Minibinder variants against an NADH:FAD oxidoreductase

The target was an NADH:FAD oxidoreductase from Hyphomicrobiales, possibly a single domain of the full protein.

Target sequence: MSTLQASLSTSREFKAVGQEFPTVDRGAFVGAMSGAVTGVNVITTDGPAGTFGVTVSAMASVSADPPMLLVCVNRRSPACAAIKENGVFCVNLLAVHQGDISDVFAGHPREGEAFDFRCAEWQPTVTGSARLPDAASTFDCVVDSGHDVGTHTIFVGRVVDVTATESAPLAHCRRAYCHPSTLPLNS

The site combined helices, strands and loops, with a nonpolar patch bordered by charged side chains. A 91-residue minibinder met it mainly through its third and fourth helices and the loop and fifth helix that followed.

Starting binder sequence: GDVDDLKQMLQREIDSPDTTPDYAALLREFLALLRQTDDLDEIEEIYRAVFRAARGLSPEDRRKLRKGVGLWASEADDWPITESDRERDRQ

Backbone model:
């Protein structure tokens, strides 16, 4: 057996080096992260665990073929355990006019009750998770995998349906809701 | 959020005269389980048991449960909410 063949039979795992490098102060980390621009997402789920929703900023595309994304959900949130039990979730990437809906599912409603689905008109999806038809985009997902990392679970979702509108997306940066503005063209 | 804050919220709901007997009974069991742990893995298993028991509650009581636990979780959440957003709620 050649040296190459012996190498190919070895497991391919990342080596951890974290003990040699201390982590940064938590407050410094959170302060630095506040400068990142994110979309604003309401993650919904429905099924055996019941109906839950939560506002998150952590959403990213993972793969186009097959179509996959990730979201990060706080493990203290009942939505996290519900997604694990239901096996499905919908990402509602909010539009600029939907900051009030974001506030409901962030626990800080401007009017009415926190986490109350009666704040909006929802449509069912193929997975059964609640969809906002007026959101900038929606992504209906089946859970592919979940990874507990510190205080959060990373859910990788396989996307089974999407909607999109012409509405400008809602963003968040430096502790404020904002909207993207196209930079001037130089011609 | 500290689990102690969740326990206090549940106790206040148990003590409310507006809380139905079935909901109060579920909350007492939830509170009893929470008094034994601060571990996220165990809290997740407690949530699963609570979700199964909550299937027998009215839609209104299920909404109350979702609201209460959601509020606790959102107060402990360092993501995506910043310290400034929490200070906004104090005003």
């Amino acid at each position: 057996m050649s040296t190459l063949q012996a190498s190919l039979s070895t497991s391919r795992e990342f080596k951890a080096v974290g003990q040699e490098f201390p982590t940064v102060d938590r407050g410094a980390f959170v302060g630095a992260m506040s400068g990142a621009v994110t979309g604003v997402n309401v993650i919904t789920t429905d099924g055996p665990a019941g109906t839950f929703g939560v506002t998150v900023s952590a959403m990213a595309s993972v793969s186009a073929d097959p179509p996959m994304l990730l979201v990060c959900v706080n493990r203290r949130s009942p939505a996290c355990a519900a997604i694990k039990e239901n096996g499905v979730f919908c990402v509602n990437l909010l539009a600029v006019h939907q900051g009030d809906i974001s506030d409901v599912f962030a626990g800080h409603p401007r009017e009415g009750e926190a986490f109350d689905f009666r704040c909006a008109e929802w449509q069912p999806t193929v997975t059964g998770s609640a969809r906002l038809p007026d959101a900038a985009s929606t992504f209906d997902c089946v859970v592919d995998s979940g990874h507990d990392v510190g205080t959060h679970t990373i859910f990788v979702g396989r996307v089974v349906d999407v909607t999109a509108t012409e509405s400008a997306p809602l963003a968040h940066c430096r502790r404020a809701y904002c909207h993207p503005s196209t930079l001037p063209l130089n011609s | 959020g500290d689990v102690d804050d969740l326990k206090q919220m549940l106790q206040r709901e148990i003590d409310s005269p507006d809380t139905t007997p079935d909901y109060a009974a579920l909350l007492r069991e939830f509170l009893a389980l929470l008094r034994q742990t601060d571990d996220l893995d165990e809290i997740e298993e407690i949530y699963r048991a609570v979700f199964r028991a909550a299937r027998g509650l009215s839609p209104e009581d299920r909404r109350k449960l979702r609201k209460g636990v959601g509020l606790w979780a959102s107060e402990a959440d360092d993501w995506p909410i910043t310290e400034s957003d929490r200070e906004r709620d104090r005003q």

The patch included target F52, P78 and A81, while target R75, R76, K84 and E85 supplied nearby charges. All structures here were modeled, so every effect on binding should be read as a prediction rather than a measurement. Each mutant was made from, and compared with, the best design so far.

The first mutant carried W79D, in the binder loop after helix 4, and was predicted to be beneficial. The tryptophan had rested against target F29 and M33. The aspartate instead lay against target V56 and S57, hydrogen bonding to both the backbone and the side chain of S57. A small hydrogen-bond acceptor probably suited this spot better than a bulky ring. W79D was kept.

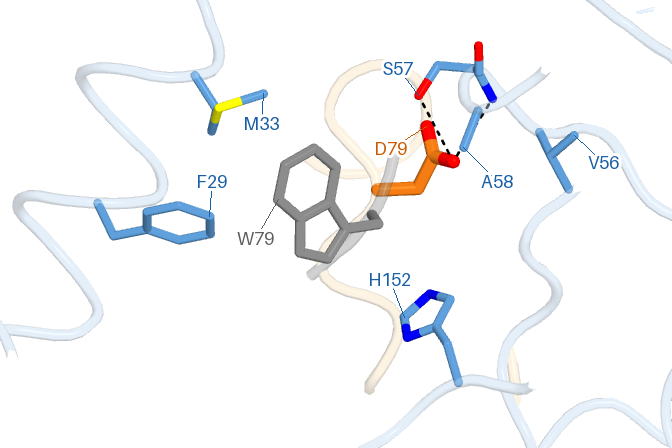
Binder W79D, with the old side chain in gray, the new one in orange, and target residues including F29, M33, V56 and S57 in blue. Each close-up shows one of several predicted models, with close polar atoms joined by dashes; a bond that most other predictions lack is treated as absent in the text.

R55Y in helix 3 and R63E in helix 4 were together computed to be neutral. The tyrosine preserved a hydrogen bond to the backbone of target P48. The glutamate removed a positive charge from beside target R118 but found no lasting partner, and binder D2 lost a salt bridge to target R76. Gains and losses may have canceled, and neither replacement was retained.

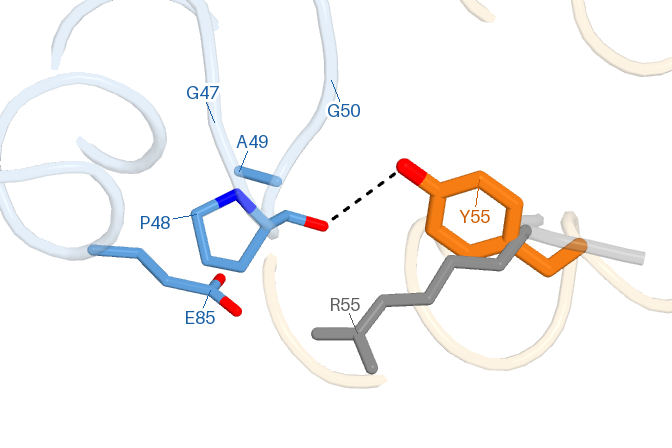
Binder R55Y with target G47, P48, A49, G50 and E85.

E87Q, in helix 5, left the score essentially unchanged and was set aside. The glutamate's salt bridge to target R175 disappeared with nothing in its place, suggesting that this ion pair contributed little.

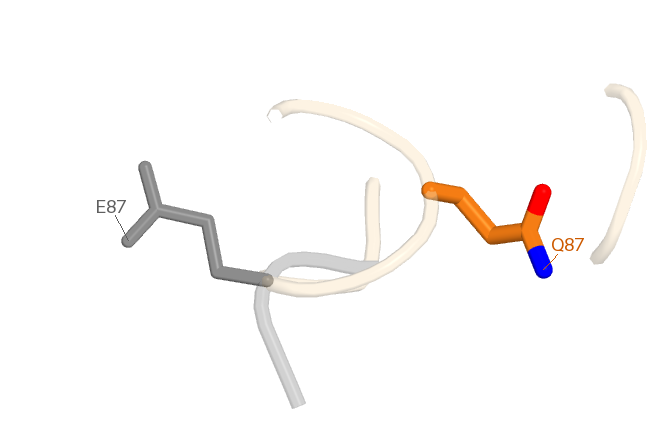
Binder E87Q, with the old binder overlaid on the new pose and no target residue near enough to draw.

The calculation neither favored nor disfavored R66K in helix 4 combined with S84A in helix 5. The lysine still touched target F52 and bonded to the backbone of target T51, but lacked the arginine's links to target F115 and F117. The alanine lay against target R175, as the serine had. The pair was not adopted.

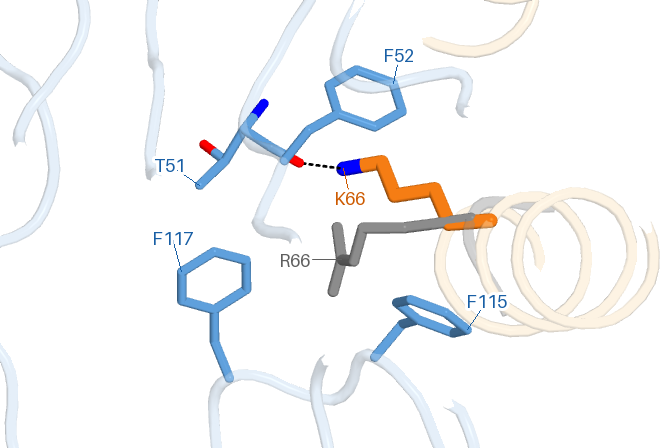
Binder R66K with target T51, F52, F115 and F117.

R66N, made alone, was predicted to be neutral and was not kept. The shorter asparagine gave up the hydrogen bonds to the target backbone altogether, retaining only the contact with target F52.

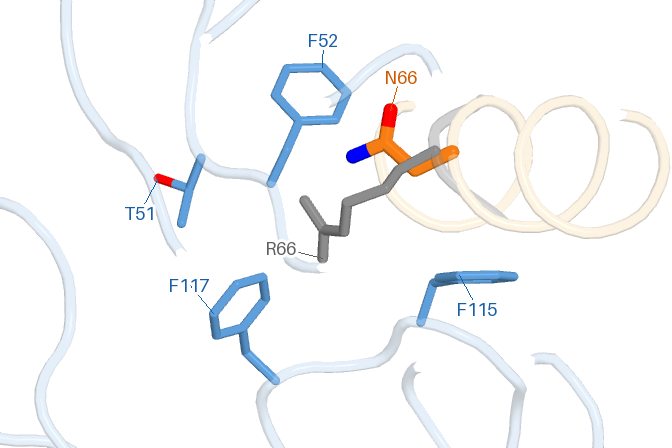
Binder R66N beside target T51, F52, F115 and F117.

Trimming the same side chain further, with R66A, gave a mutant level with the best design so far by the score. Even alanine reached target F52. The arginine's hydrogen bonds apparently offered little net gain, perhaps because ordering a long, well-hydrated side chain has a cost. Binder R66 stayed.

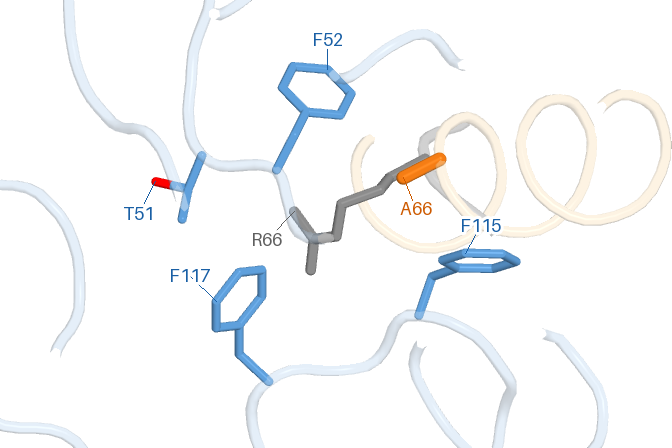
Binder R66A with target T51, F52, F115 and F117.

The adjacent helix 4 replacements W72Y and A73Q were predicted to be strongly deleterious. The tryptophan had lain against target R76, and the alanine against target R76 and S77. The tyrosine only grazed R76, while the glutamine held no consistent contact. A broad ring can shelter an arginine side chain and an alanine lets a helix approach closely, so either loss could have been responsible. Both replacements were dropped.

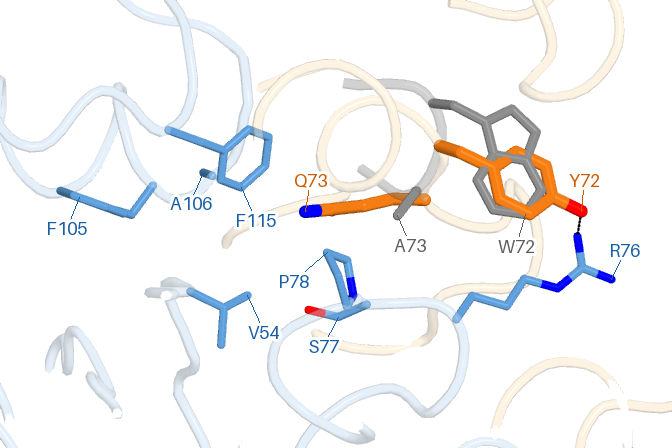
Binder W72Y and A73Q with target residues including R76, S77, P78 and F115.

Y47T, in helix 3, was inferior by the score and was discarded. The tyrosine had hydrogen bonded to the backbone of target R76 and covered target P78 and A81, whereas the threonine scarcely reached P78. One turn along the helix, binder F51 also lost contact with target A49, A81 and A82, so the disturbance seemed to extend beyond the replaced residue.

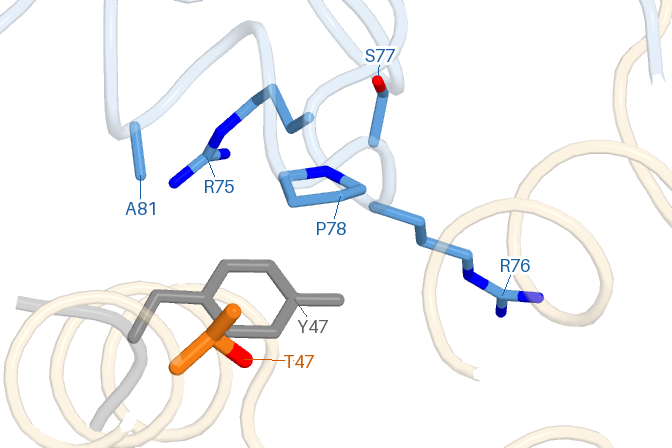
Binder Y47T with target R75, R76, S77, P78 and A81.

S74A, in helix 4, was favored by the calculation. Serine and alanine both made only glancing contact with target A106, G107 and F115, so the local contacts did not explain the result. Alanine's greater preference for helices may have helped. Farther along the chain, binder E83 gained a salt bridge to target R175, and binder R86 met target H108. S74A joined W79D in the best design so far.

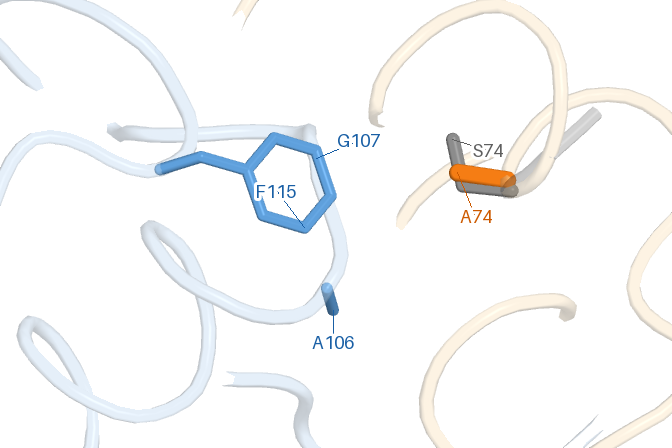
Binder S74A with target A106, G107 and F115.

On that background, Y47A was computed to be neutral and was not carried forward. The alanine lost the tyrosine's hydrogen bond and only brushed target A81. However, binder R48 settled against target A81, K84 and E85, and binder F51 parted only from target A82. The earlier threonine penalty may therefore have reflected the poor fit of a beta-branched residue in this helix more than the missing ring, although the backgrounds differed.

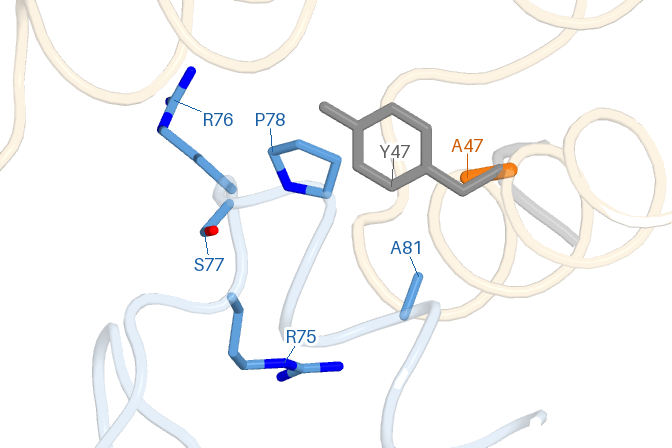
Binder Y47A with target R75, R76, S77, P78 and A81.

A mutant combining R55Q in helix 3 with D85L in helix 5 was superior by the score. The glutamine gave up the arginine's hydrogen bond to the backbone of target P48 and merely skimmed that loop. The aspartate had touched target H108 while sitting near the like charge of target D103, and the leucine fitted against both of these and target Y177. Exchanging repulsion for nonpolar contact was a plausible source of the gain, but neither replacement was tested alone. Both were kept.

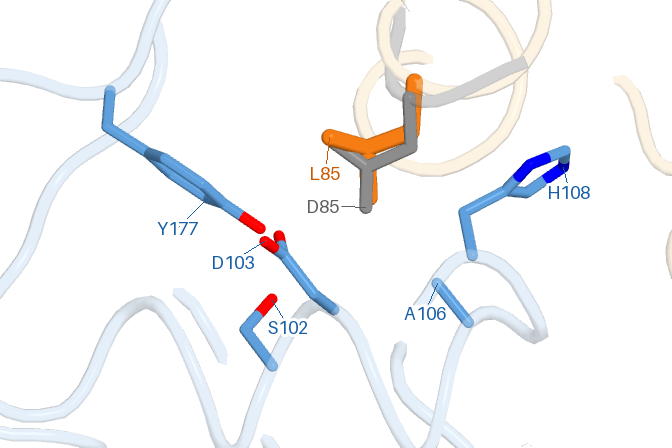
Binder D85L with target S102, D103, A106, H108 and Y177.

Y47M together with R66A made no appreciable difference to the prediction. Of the tyrosine's partners, the methionine kept only target A81, and the alanine again kept only target F52. Some compensation may have come from binder Q55, which bonded to the backbone of target A49, and binder K67, which paired with target E113. The hydrogen bonds of binder Y47 and R66 thus appeared dispensable even together, though both residues were left in place.

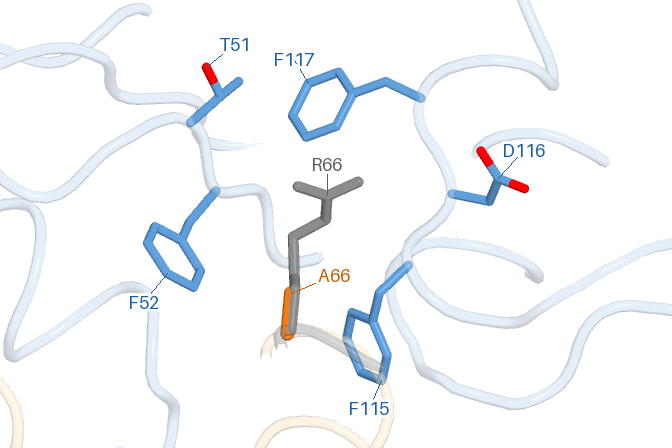
Binder R66A with target T51, F52, F115, D116 and F117.

The conservative helix 4 replacement K67R was predicted to be neutral. The lysine had lightly touched target E113, A114 and F115, and the arginine leaned more fully on E113. With the charge unchanged, that closer contact seemed to add little, and the lysine remained.

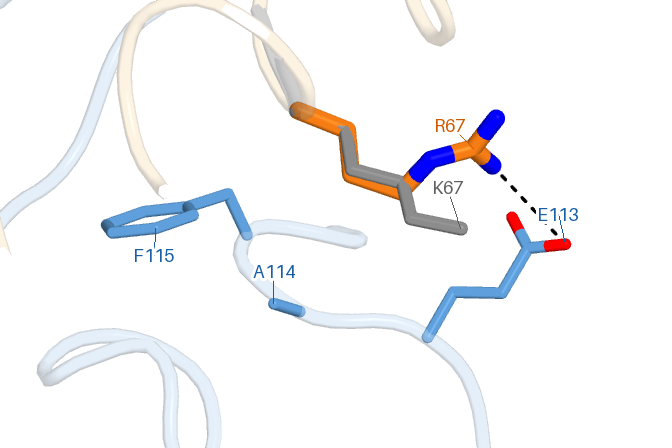
Binder K67R with target E113, A114 and F115.

R86S, in helix 5, was neither superior nor inferior by the score. The arginine's packing against target H108 gave way to a hydrogen bond from the serine to the same histidine, apparently an even trade. It was not retained.

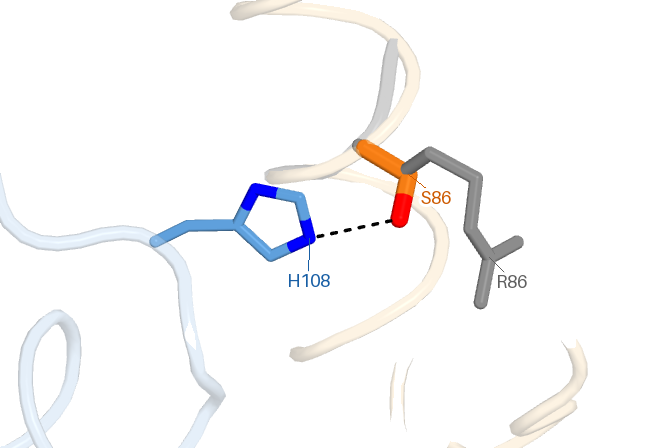
Binder R86S with target H108.

G70I and W72Q, both in helix 4, were computed to be highly unfavorable and were rejected. The isoleucine pressed against target P78 and F115, which the glycine had hardly touched, while the glutamine lost the tryptophan's hold on target R76. Binder R52 also came away from target P48 and E85. The added bulk may have kept the helix from seating, or the missing ring may have mattered more. Both mutants with large penalties had replaced binder W72, but each had also enlarged a small neighbor, so the cause remained unresolved.

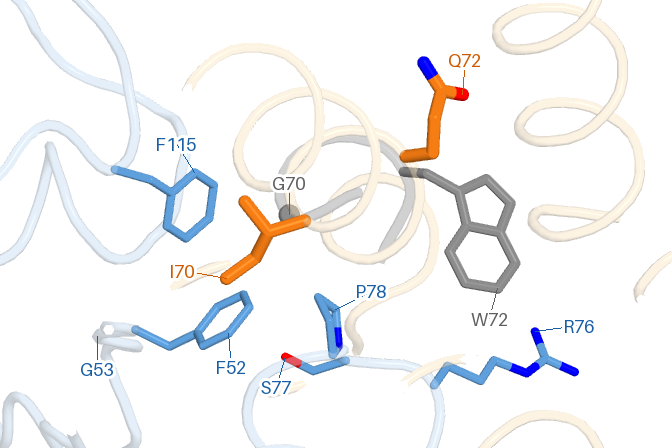
Binder G70I and W72Q with target residues including F52, R76, P78 and F115.

The best design overall carried R55Q, S74A, W79D and D85L. It was far superior to the starting binder by the score, and its interface was predicted with confidence.

Final binder sequence: GDVDDLKQMLQREIDSPDTTPDYAALLREFLALLRQTDDLDEIEEIYRAVFRAAQGLSPEDRRKLRKGVGLWAAEADDDPITESLRERDRQ

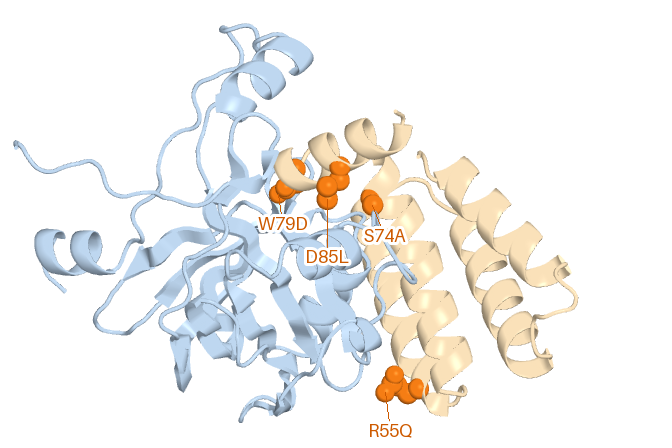
The whole final complex, with the target in pale blue, the binder in pale orange, and side chains that differ from the start as orange spheres.

Taken together, the predictions favored a binder that covered target F52 and P78 with nonpolar side chains, here F51 and V69, and offered acidic residues, here D41 and E44, to target R75. Binder L71 lay against target F115, and binder I81 against target V40, T55 and Y177. None of these positions was varied, so their roles rested on the modeled contacts alone. The clearest preferences were for aspartate at binder position 79, where it could hydrogen bond to target S57, and for alanine at position 74. Leucine at position 85, beside target D103 and Y177, was favored in combination with glutamine at position 55.

The calculations argued for keeping a large aromatic residue at binder position 72 against target R76, along with small residues at positions 70 and 73. Binder positions 66, 67, 86 and 87 tolerated the replacements tried, and position 47 accepted alanine or, alongside R66A, methionine. What the predictions disfavored was threonine at position 47, possibly a negative charge facing target D103, and above all removing binder W72 while adding bulk beside it.